# Recognition of an Aromatic Strand on Nitrile Hydratase Subunit Beta

A broad tryptophan side chain, set on a strand of the target and flanked by tyrosine and acidic residues, gives this site its character. It offers a binder a flat aromatic surface with charge close by. The target was the beta subunit of nitrile hydratase from a Nitrospinota bacterium, an enzyme that converts nitriles to amides. The binder was a miniprotein of 63 residues. No binding was measured for this account: the structures and the effects described are all computed.

Target sequence: MEETRYRVGDRVRIKEMYPDGHHRTTYFVKGKTGVVNRYFGKYKNPENLAYGGDGLPLRELYWVEFEINDLWDHEAGKKQDKLYIEIYEHWLEPV

Starting binder sequence: GMTARLERNNPDSYKLIIRLDDGRELVLIFPKDAFLGAPPRIKVETPKEVFEVTVDEQLRVSH

Modelled complex:
């Protein structure tokens, strides 16, 4: 069994981003559930790079699929509209 | 068709605004660090079309 934390088809929830103290909610998908659609491989960690590091250890990167109706509301949605966002493994948690 | 643009949200974040073909706007908020490393790829799929957006490290939006 290799080795990726998530598999295509897994249901996942987007973690609360920890804000730098002032940001209440920085992502529209925070706390929402989606489905892993695609695995892209491992890439340098952007938070580590931001602190001046070398981006290690590498982190898995995925497209997570969301129903747009689940994310934005009031327009009773277009039920078949999908949104796919690249999200690193450390921002995901199992449902 | 659909279009996208990037605007500054606050000193630590940007918002990517995707206008759908029916006039709705999706607003995605990214911390500025999200653009380090691999450029984000976002896809919107409706029954009529597929729209794919990339934002590079120079904050250029392409679609």
């Amino acid at each position: 069994m290799e080795e990726t934390r998530y598999r295509v088809g897994d249901r996942v929830r987007i973690k609360e981003m920890y804000p730098d103290g002032h940001h209440r909610t920085t992502y529209f998908v925070k706390g929402k559930t989606g489905v892993v659609n695609r695995y892209f491989g491992k890439y340098k960690n952007p938070e580590n790079l931001a602190y001046g590091g070398d981006g290690l250890p590498l982190r898995e990167l995925y497209w997570v699929e969301f129903e747009i109706n689940d994310l934005w509301d009031h327009e009773a949605g277009k039920k078949q509209d999908k949104l796919y966002i690249e999200i690193y493994e450390h921002w995901l948690e199992p449902v | 068709g659909m279009t996208a643009r990037l605007e500054r949200n606050n000193p630590d974040s940007y918002k990517l605004i995707i206008r759908l073909d029916d006039g709705r706007e999706l607003v995605l908020i990214f911390p500025k660090d999200a653009f380090l490393g691999a450029p984000p790829r976002i896809k919107v799929e409706t029954p009529k079309e597929v729209f794919e957006v990339t934002v590079d490290e120079q904050l250029r939006v392409s679609h």

The tryptophan is the target's Trp63. In the starting model, the binder's Arg41 packed against it and formed a salt bridge with target Glu86, while binder Lys43 lay against Trp63 and Tyr84. Binder leucines 26, 28 and 36 covered nonpolar ground on either side. Each candidate below was built on the incumbent, the best design up to that point.

## The loop and the start of the fourth strand

The first candidate carried p.Pro40Met. Pro40 began the binder's fourth strand and made only slight contact with target Glu86. With the replacement introduced, the predicted result was tighter binding. Met40 packed against target Arg24, probably because its longer, flexible side chain could reach the nonpolar part of that arginine. Met40 was carried forward.

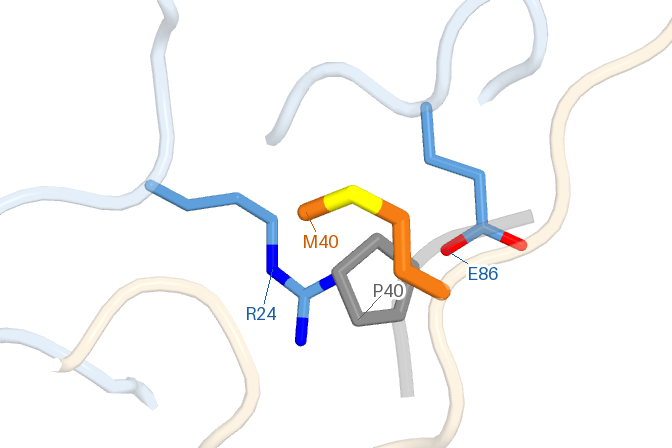
The p.Pro40Met replacement, with the old proline in gray, the new methionine in orange, and target Arg24 and Glu86 in blue. These views use one predicted model apiece and draw its polar contacts as dashes; only those that persist from model to model count as bonds in the text.

The next candidate combined p.Arg5Leu, p.Ile29Thr, p.Leu36Val and p.Met40Leu. Arg5 had no steady contact with the target. Ile29 made a backbone hydrogen bond to target Thr26, and Met40 packed against Arg24. Leu36, in the loop, made a backbone hydrogen bond to Arg24 and packed against Pro46, Leu49 and Ala50. Together the replacements were predicted to be unfavorable for binding. Leu40 still covered Arg24, but Thr29 merely brushed Thr26 and Val36 kept only Leu49. The shorter valine may have filled the nonpolar patch less well, though the four effects cannot be separated. The incumbent stood.

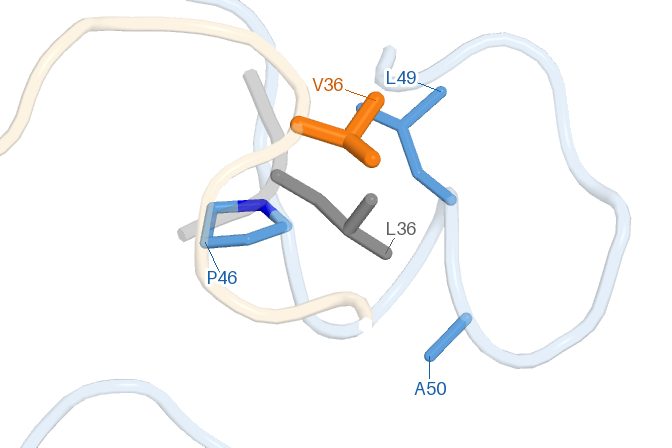
The p.Leu36Val replacement beside target Pro46, Leu49 and Ala50.

## The third strand

Here p.Arg24Glu, p.Leu28Gln, p.Ile29Leu and p.Ala38Leu were combined. The binder's Arg24 formed salt bridges with target Glu75 and Asp81 and packed on Lys78 despite the like charge. Leu28 packed on Phe28, Ile29 held its backbone bond to Thr26, and Ala38 packed on Tyr43 with a backbone hydrogen bond to target Arg24. Against the incumbent, this set was predicted to leave a much poorer binder. Glu24 paired with Lys78 instead, Gln28 touched Thr26 and Phe28, and Leu38 lost Tyr43. Contacts from binder Pro31, Asp33 and Ala34 also vanished. An acid facing Glu75 and Asp81 may have contributed, but no single replacement can be blamed. None was kept.

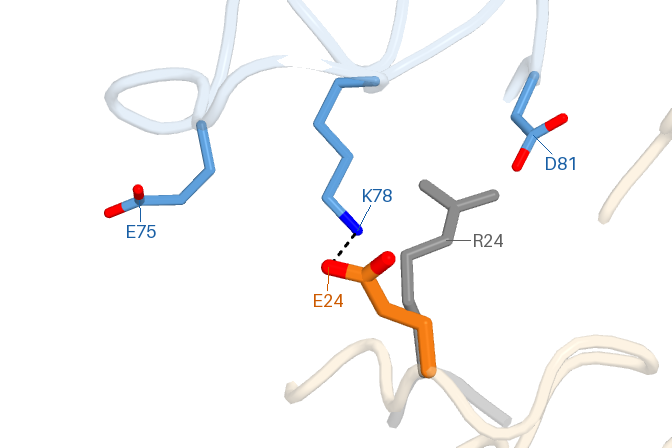
The p.Arg24Glu replacement near target Glu75, Lys78 and Asp81.

A single replacement followed on the same strand, p.Leu26Lys. Leu26 packed against target Ile68 and Trp72. The variant looked like a worse binder than the incumbent in the prediction. Lys26 only grazed Ile68, and the neighboring Arg24 no longer packed on Lys78. A charged side chain was probably a poor substitute on this nonpolar surface. Leu26 was retained.

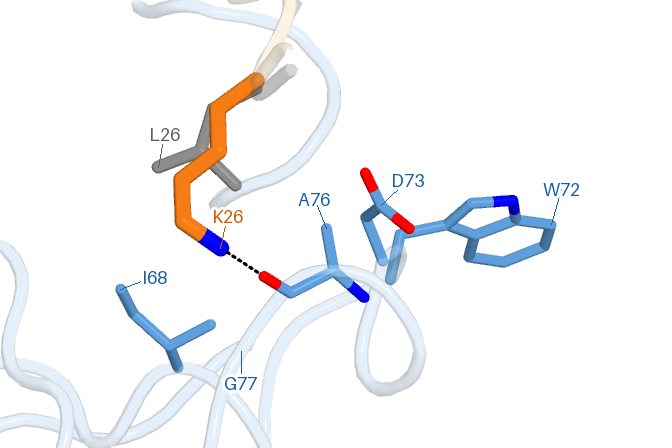
The p.Leu26Lys replacement, shown with target Ile68, Trp72, Asp73, Ala76 and Gly77.

## Across the strands and their connecting loop

The next candidate joined p.Ile29Ser, p.Pro39Tyr, p.Lys43Tyr and p.Thr46Arg. Ile29 supplied the backbone bond to Thr26, and Pro39 lightly touched target Arg24 and Glu86. Lys43 packed on Trp63 and Tyr84 and paired with Tyr84 through the backbone. Thr46 packed on Asp81. With these four introduced, much looser binding was predicted. The model gave no dependable placement for the new residues, so their contacts cannot explain the result. The incumbent was unchanged.

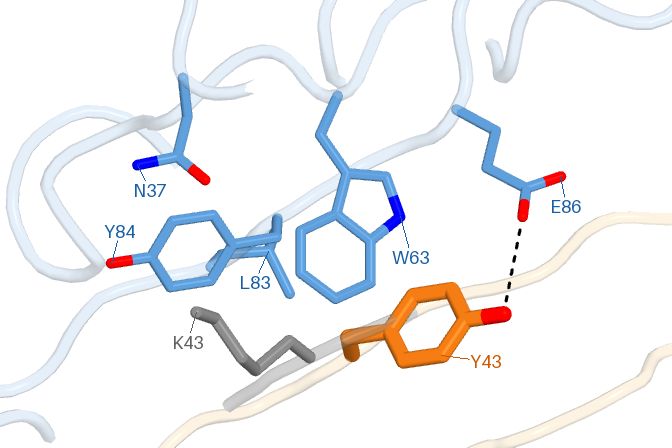
The p.Lys43Tyr replacement, shown with target Asn37, Trp63, Leu83, Tyr84 and Glu86.

The loop was then examined alone with p.Ala38Arg. Ala38 packed on target Tyr43 and made a backbone hydrogen bond to Arg24. The replacement was predicted to be neutral for binding. Arg38 kept Tyr43 and gained a salt bridge with Glu86, but the backbone bond was gone. Binder Ile29 and Pro31 also gained contact with Tyr27. The new charge pairing may have been offset by the lost hydrogen bond. Ala38 remained in the incumbent.

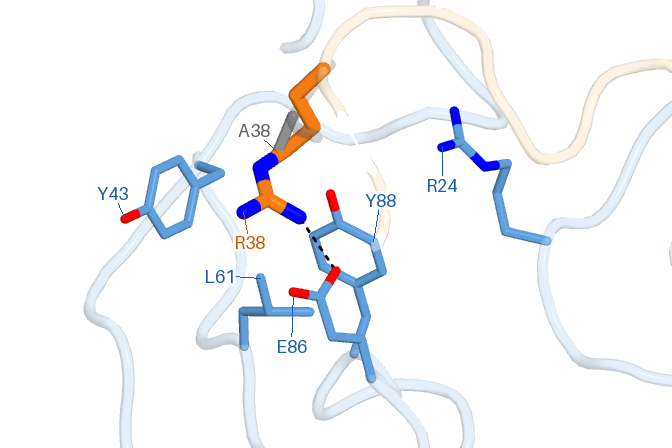
The p.Ala38Arg replacement among target Arg24, Tyr43, Leu61, Glu86 and Tyr88.

On the second strand, p.Ser13Thr altered a residue with no steady target contact. Against the incumbent, it was predicted to leave the binder essentially unchanged. Thr13 made no steady contact either, and a small, similar side chain away from the interface would be expected to matter little. Ser13 stayed.

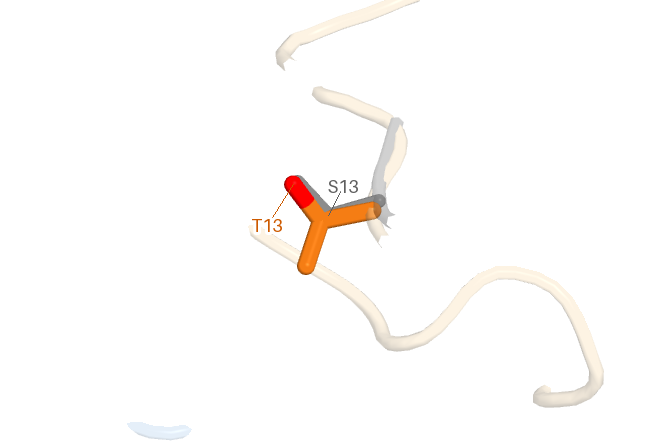
The p.Ser13Thr replacement, with no target residue close enough to be drawn.

A broader set brought together p.Ala34Ile, p.Leu36Asp, p.Lys43Leu and p.Pro47Glu. Ala34 packed on target Arg24 and made a backbone hydrogen bond to it. Leu36 covered Pro46, Leu49 and Ala50, Lys43 lay on Trp63 and Tyr84, and Pro47 only brushed Gln80 and Asp81. The combined variant looked like a worse binder than the incumbent by prediction. Leu43 preserved the old contacts and Glu47 gained a hydrogen bond to Gln80. Ile34, however, touched its surroundings only weakly, and Asp36 had no steady contact. Placing an acid where leucine had met nonpolar residues probably contributed, although the set was not separated. All four were discarded.

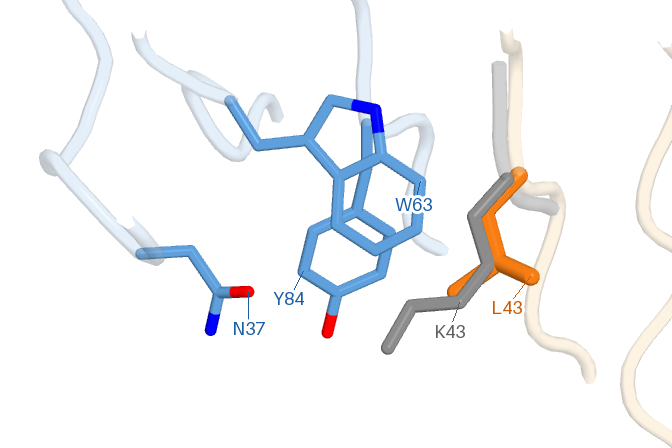
The p.Lys43Leu replacement beside target Asn37, Trp63 and Tyr84.

## The charged edge

The candidate p.Arg24Met removed the binder arginine that bridged Glu75 and Asp81 while crowding Lys78. With it introduced, steady binding was predicted. Met24 made no steady contact, and binder Asp33 lost His22. The arginine's attraction to the two acids may have been largely offset by its closeness to a like charge. With no gain, Arg24 was kept.

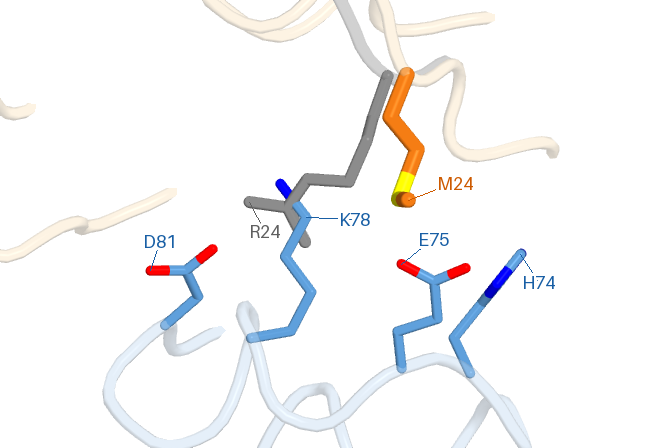
The p.Arg24Met replacement near target His74, Glu75, Lys78 and Asp81.

The same position was revisited in p.Arg24His, joined by p.Met40Gln, p.Thr46Tyr and p.Glu52Leu. Met40 packed on target Arg24, Thr46 on Asp81, and Glu52, on the fifth strand, barely met Trp63. The combination was predicted to be unfavorable for binding. His24 found no steady partner. Gln40 exchanged the packing on Arg24 for a side-chain hydrogen bond to the backbone of Glu86. Tyr46 held Asp81, and Leu52 packed on Trp63. With contacts both gained and lost, the model does not show which change was costly. The incumbent stood.

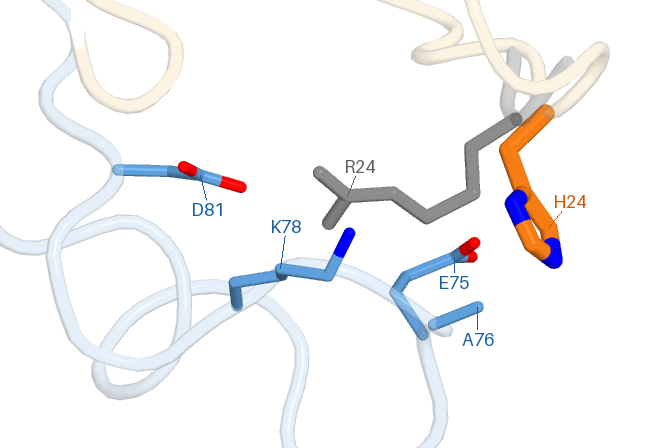
The p.Arg24His replacement near target Glu75, Ala76, Lys78 and Asp81.

## The tryptophan face

Four replacements, p.Leu36Val, p.Ile42Glu, p.Lys43Phe and p.Glu52Gln, came next. Leu36 and Lys43 held their established contacts, Ile42 lightly touched Trp63, Leu83 and Tyr84, and Glu52 sat at the edge of Trp63. Against the incumbent, the set was predicted to leave a much poorer binder. No trustworthy placement emerged, so the contacts offer no explanation. Nothing was carried forward.

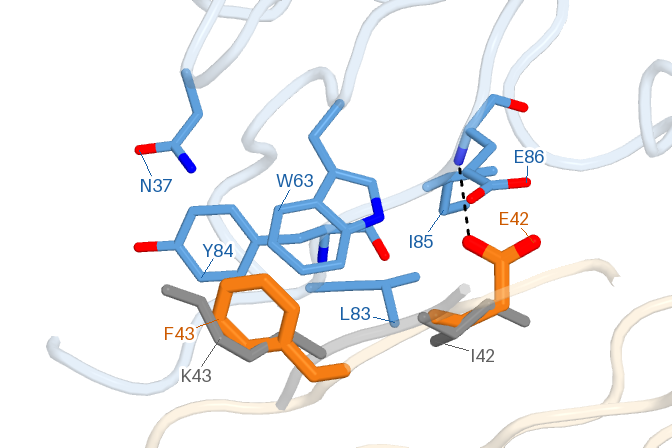
The p.Lys43Phe and p.Ile42Glu replacements, with target Asn37, Trp63, Leu83, Tyr84, Ile85 and Glu86.

Another set joined p.Ala38Pro, p.Pro47Ser, p.Glu52Phe and p.His63Gln. Ala38 packed on Tyr43 and bonded through its backbone to target Arg24. Pro47 and Glu52 made only slight contacts, and His63 had none that was steady. The variant looked like a better binder than the incumbent in the prediction. Phe52 now packed on Trp63. Pro38 kept Tyr43 without the backbone bond, Ser47 just reached Asp81, and Gln63 remained clear of the target. Elsewhere, Ile29 gained Tyr27 and Ile42 gained Ile85. An aromatic ring against Trp63 is a plausible source of the gain, but it was not isolated. All four replacements joined Met40 in the new incumbent.

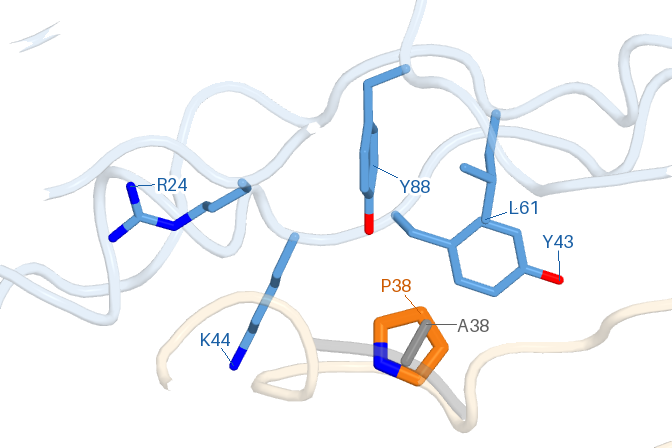
The p.Ala38Pro replacement near target Arg24, Tyr43, Lys44, Leu61 and Tyr88.

## From the charged edge to the helical patch

The next candidate combined p.Arg24Glu, p.Leu28Glu, p.Asp33Leu and p.Ala34Ile. In the new incumbent, binder Arg24 packed on Ala76, Leu28 on Phe28, Trp72 and Leu83, Asp33 on Ala50, and Ala34 on target Arg24. With the four introduced, looser binding was predicted. Glu24 gained a salt bridge with Lys79 and a hydrogen bond to His74, and Ile34 spread over His22, His23, Arg24, Pro46 and Glu47. Leu33 kept Ala50. Glu28 bonded to the backbone of Tyr27 but lost Trp72 and Leu83, a likely cost of placing charge on nonpolar ground. The earlier residues were retained.

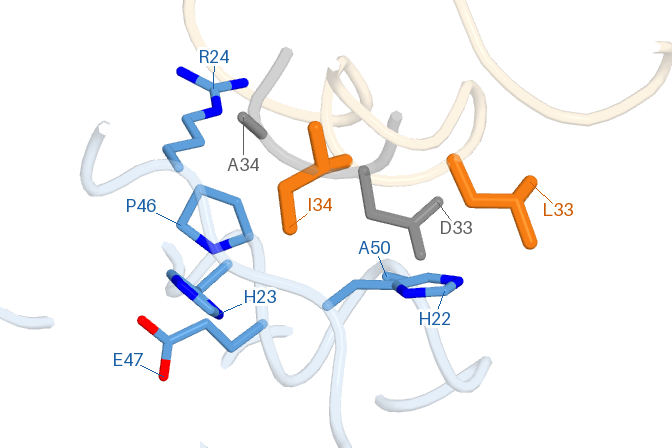
The p.Ala34Ile and p.Asp33Leu replacements among target His22, His23, Arg24, Pro46, Glu47 and Ala50.

## Lys43 and its surroundings

Then came p.Pro31Glu, p.Ala34Gly, p.Leu36Phe and p.Lys43Glu. Pro31 packed on His23, Ala34 on target Arg24, Leu36 on Pro46, Leu49 and Ala50, and Lys43 on Trp63 and Tyr84. Together they were predicted to be strongly unfavorable for binding. Glu31 gained a hydrogen bond to Tyr27, while Gly34 barely reached the target. Phe36 kept Leu49 and Ala50 but lost Pro46, and Glu43 preserved the lysine's contacts. Binder Asp33 also lost Ala50. The combination does not reveal the main cause, and the incumbent was unchanged.

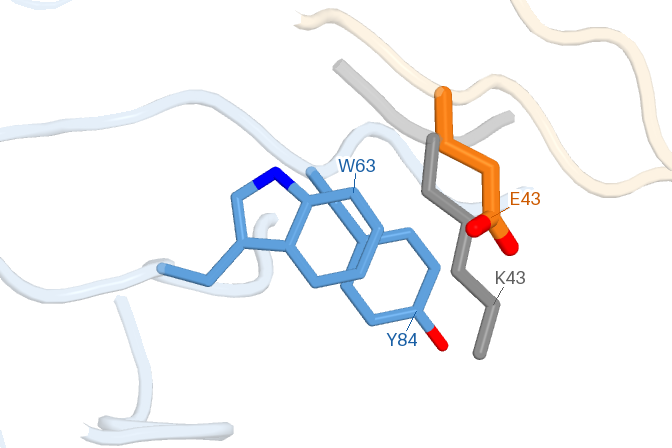
The p.Lys43Glu replacement from the four-part candidate, beside target Trp63 and Tyr84.

One of those replacements, p.Lys43Glu, was then made alone, at the residue packed on Trp63 and Tyr84. Against the incumbent, it was predicted to leave a poorer binder. Glu43 kept both packing contacts and the backbone pairing, so the listed contacts do not explain the loss. The reversed charge is the likeliest reason. Lys43 was retained.

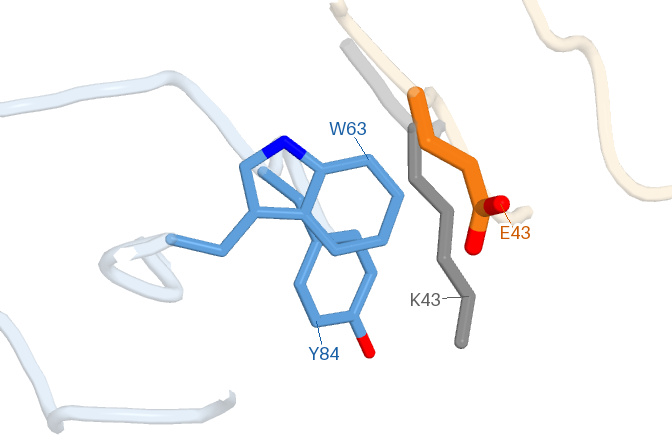
The p.Lys43Glu replacement made alone, beside target Trp63 and Tyr84.

The next candidate carried p.Ile29Arg, p.Asp33Tyr, p.Lys43Ile and p.Phe52Leu. Ile29 bonded to Thr26 and packed on Tyr27, Asp33 met Ala50, Lys43 lay on Trp63 and Tyr84, and Phe52 packed on Trp63. The variant looked like a far worse binder than the incumbent by prediction. Arg29 and Ile43 kept their contacts, but Tyr33 moved to His22 and Leu52 lost Trp63. Binder Arg41 also lost its backbone bond to Trp63. The weakened hold on that tryptophan may have contributed, though the causes remain mixed. None was adopted.

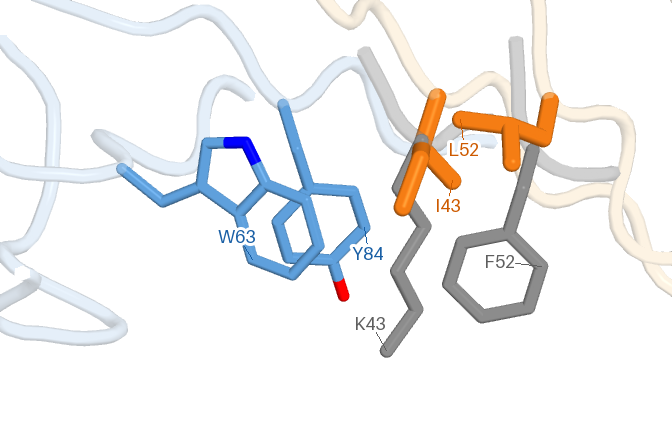
The p.Lys43Ile and p.Phe52Leu replacements beside target Trp63 and Tyr84.

## What this surface asks of a binder

The overall best design therefore carried p.Pro40Met, p.Ala38Pro, p.Pro47Ser, p.Glu52Phe and p.His63Gln, and was predicted to bind far better than the starting design.

Best binder sequence: GMTARLERNNPDSYKLIIRLDDGRELVLIFPKDAFLGPPMRIKVETSKEVFFVTVDEQLRVSQ

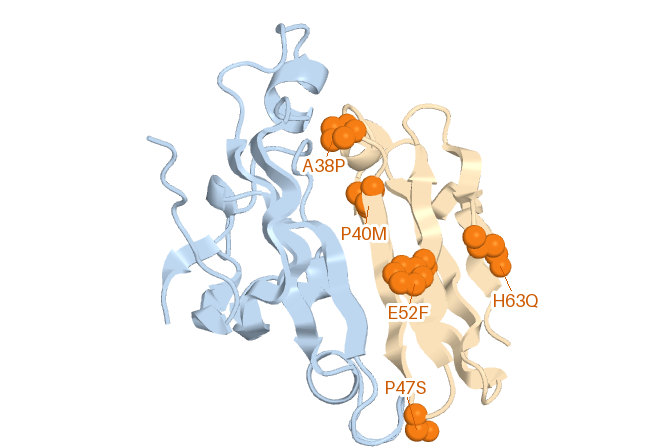
The whole complex, with the target in pale blue, the binder in pale orange, and the side chains that differ from the start as orange spheres.

The predictions favor a nonpolar side chain at binder position 26, facing Ile68 and Trp72; lysine alone was unfavorable there. They also favor leucine at 28 and 36, where polar, charged or resized side chains appeared only in losing combinations. Methionine at 40 is the best-supported gain, because it was tested alone.

Around Trp63, the predictions favor keeping Lys43 and avoiding glutamate there. Tyrosine, leucine, phenylalanine and isoleucine at 43 also fared poorly, but always alongside other changes. Phenylalanine at 52 is promising rather than proven. Arg41, which joins Trp63 and Glu86, was never varied, so its importance is inferred from its contacts alone.

Position 24 tolerated methionine, so arginine there appears dispensable; glutamate and histidine were seen only in losing sets. Position 38 accepted arginine without gain and proline within a favorable set. Contact counts alone are a poor guide here: Glu43 kept every listed contact of Lys43 and was still predicted to bind less well.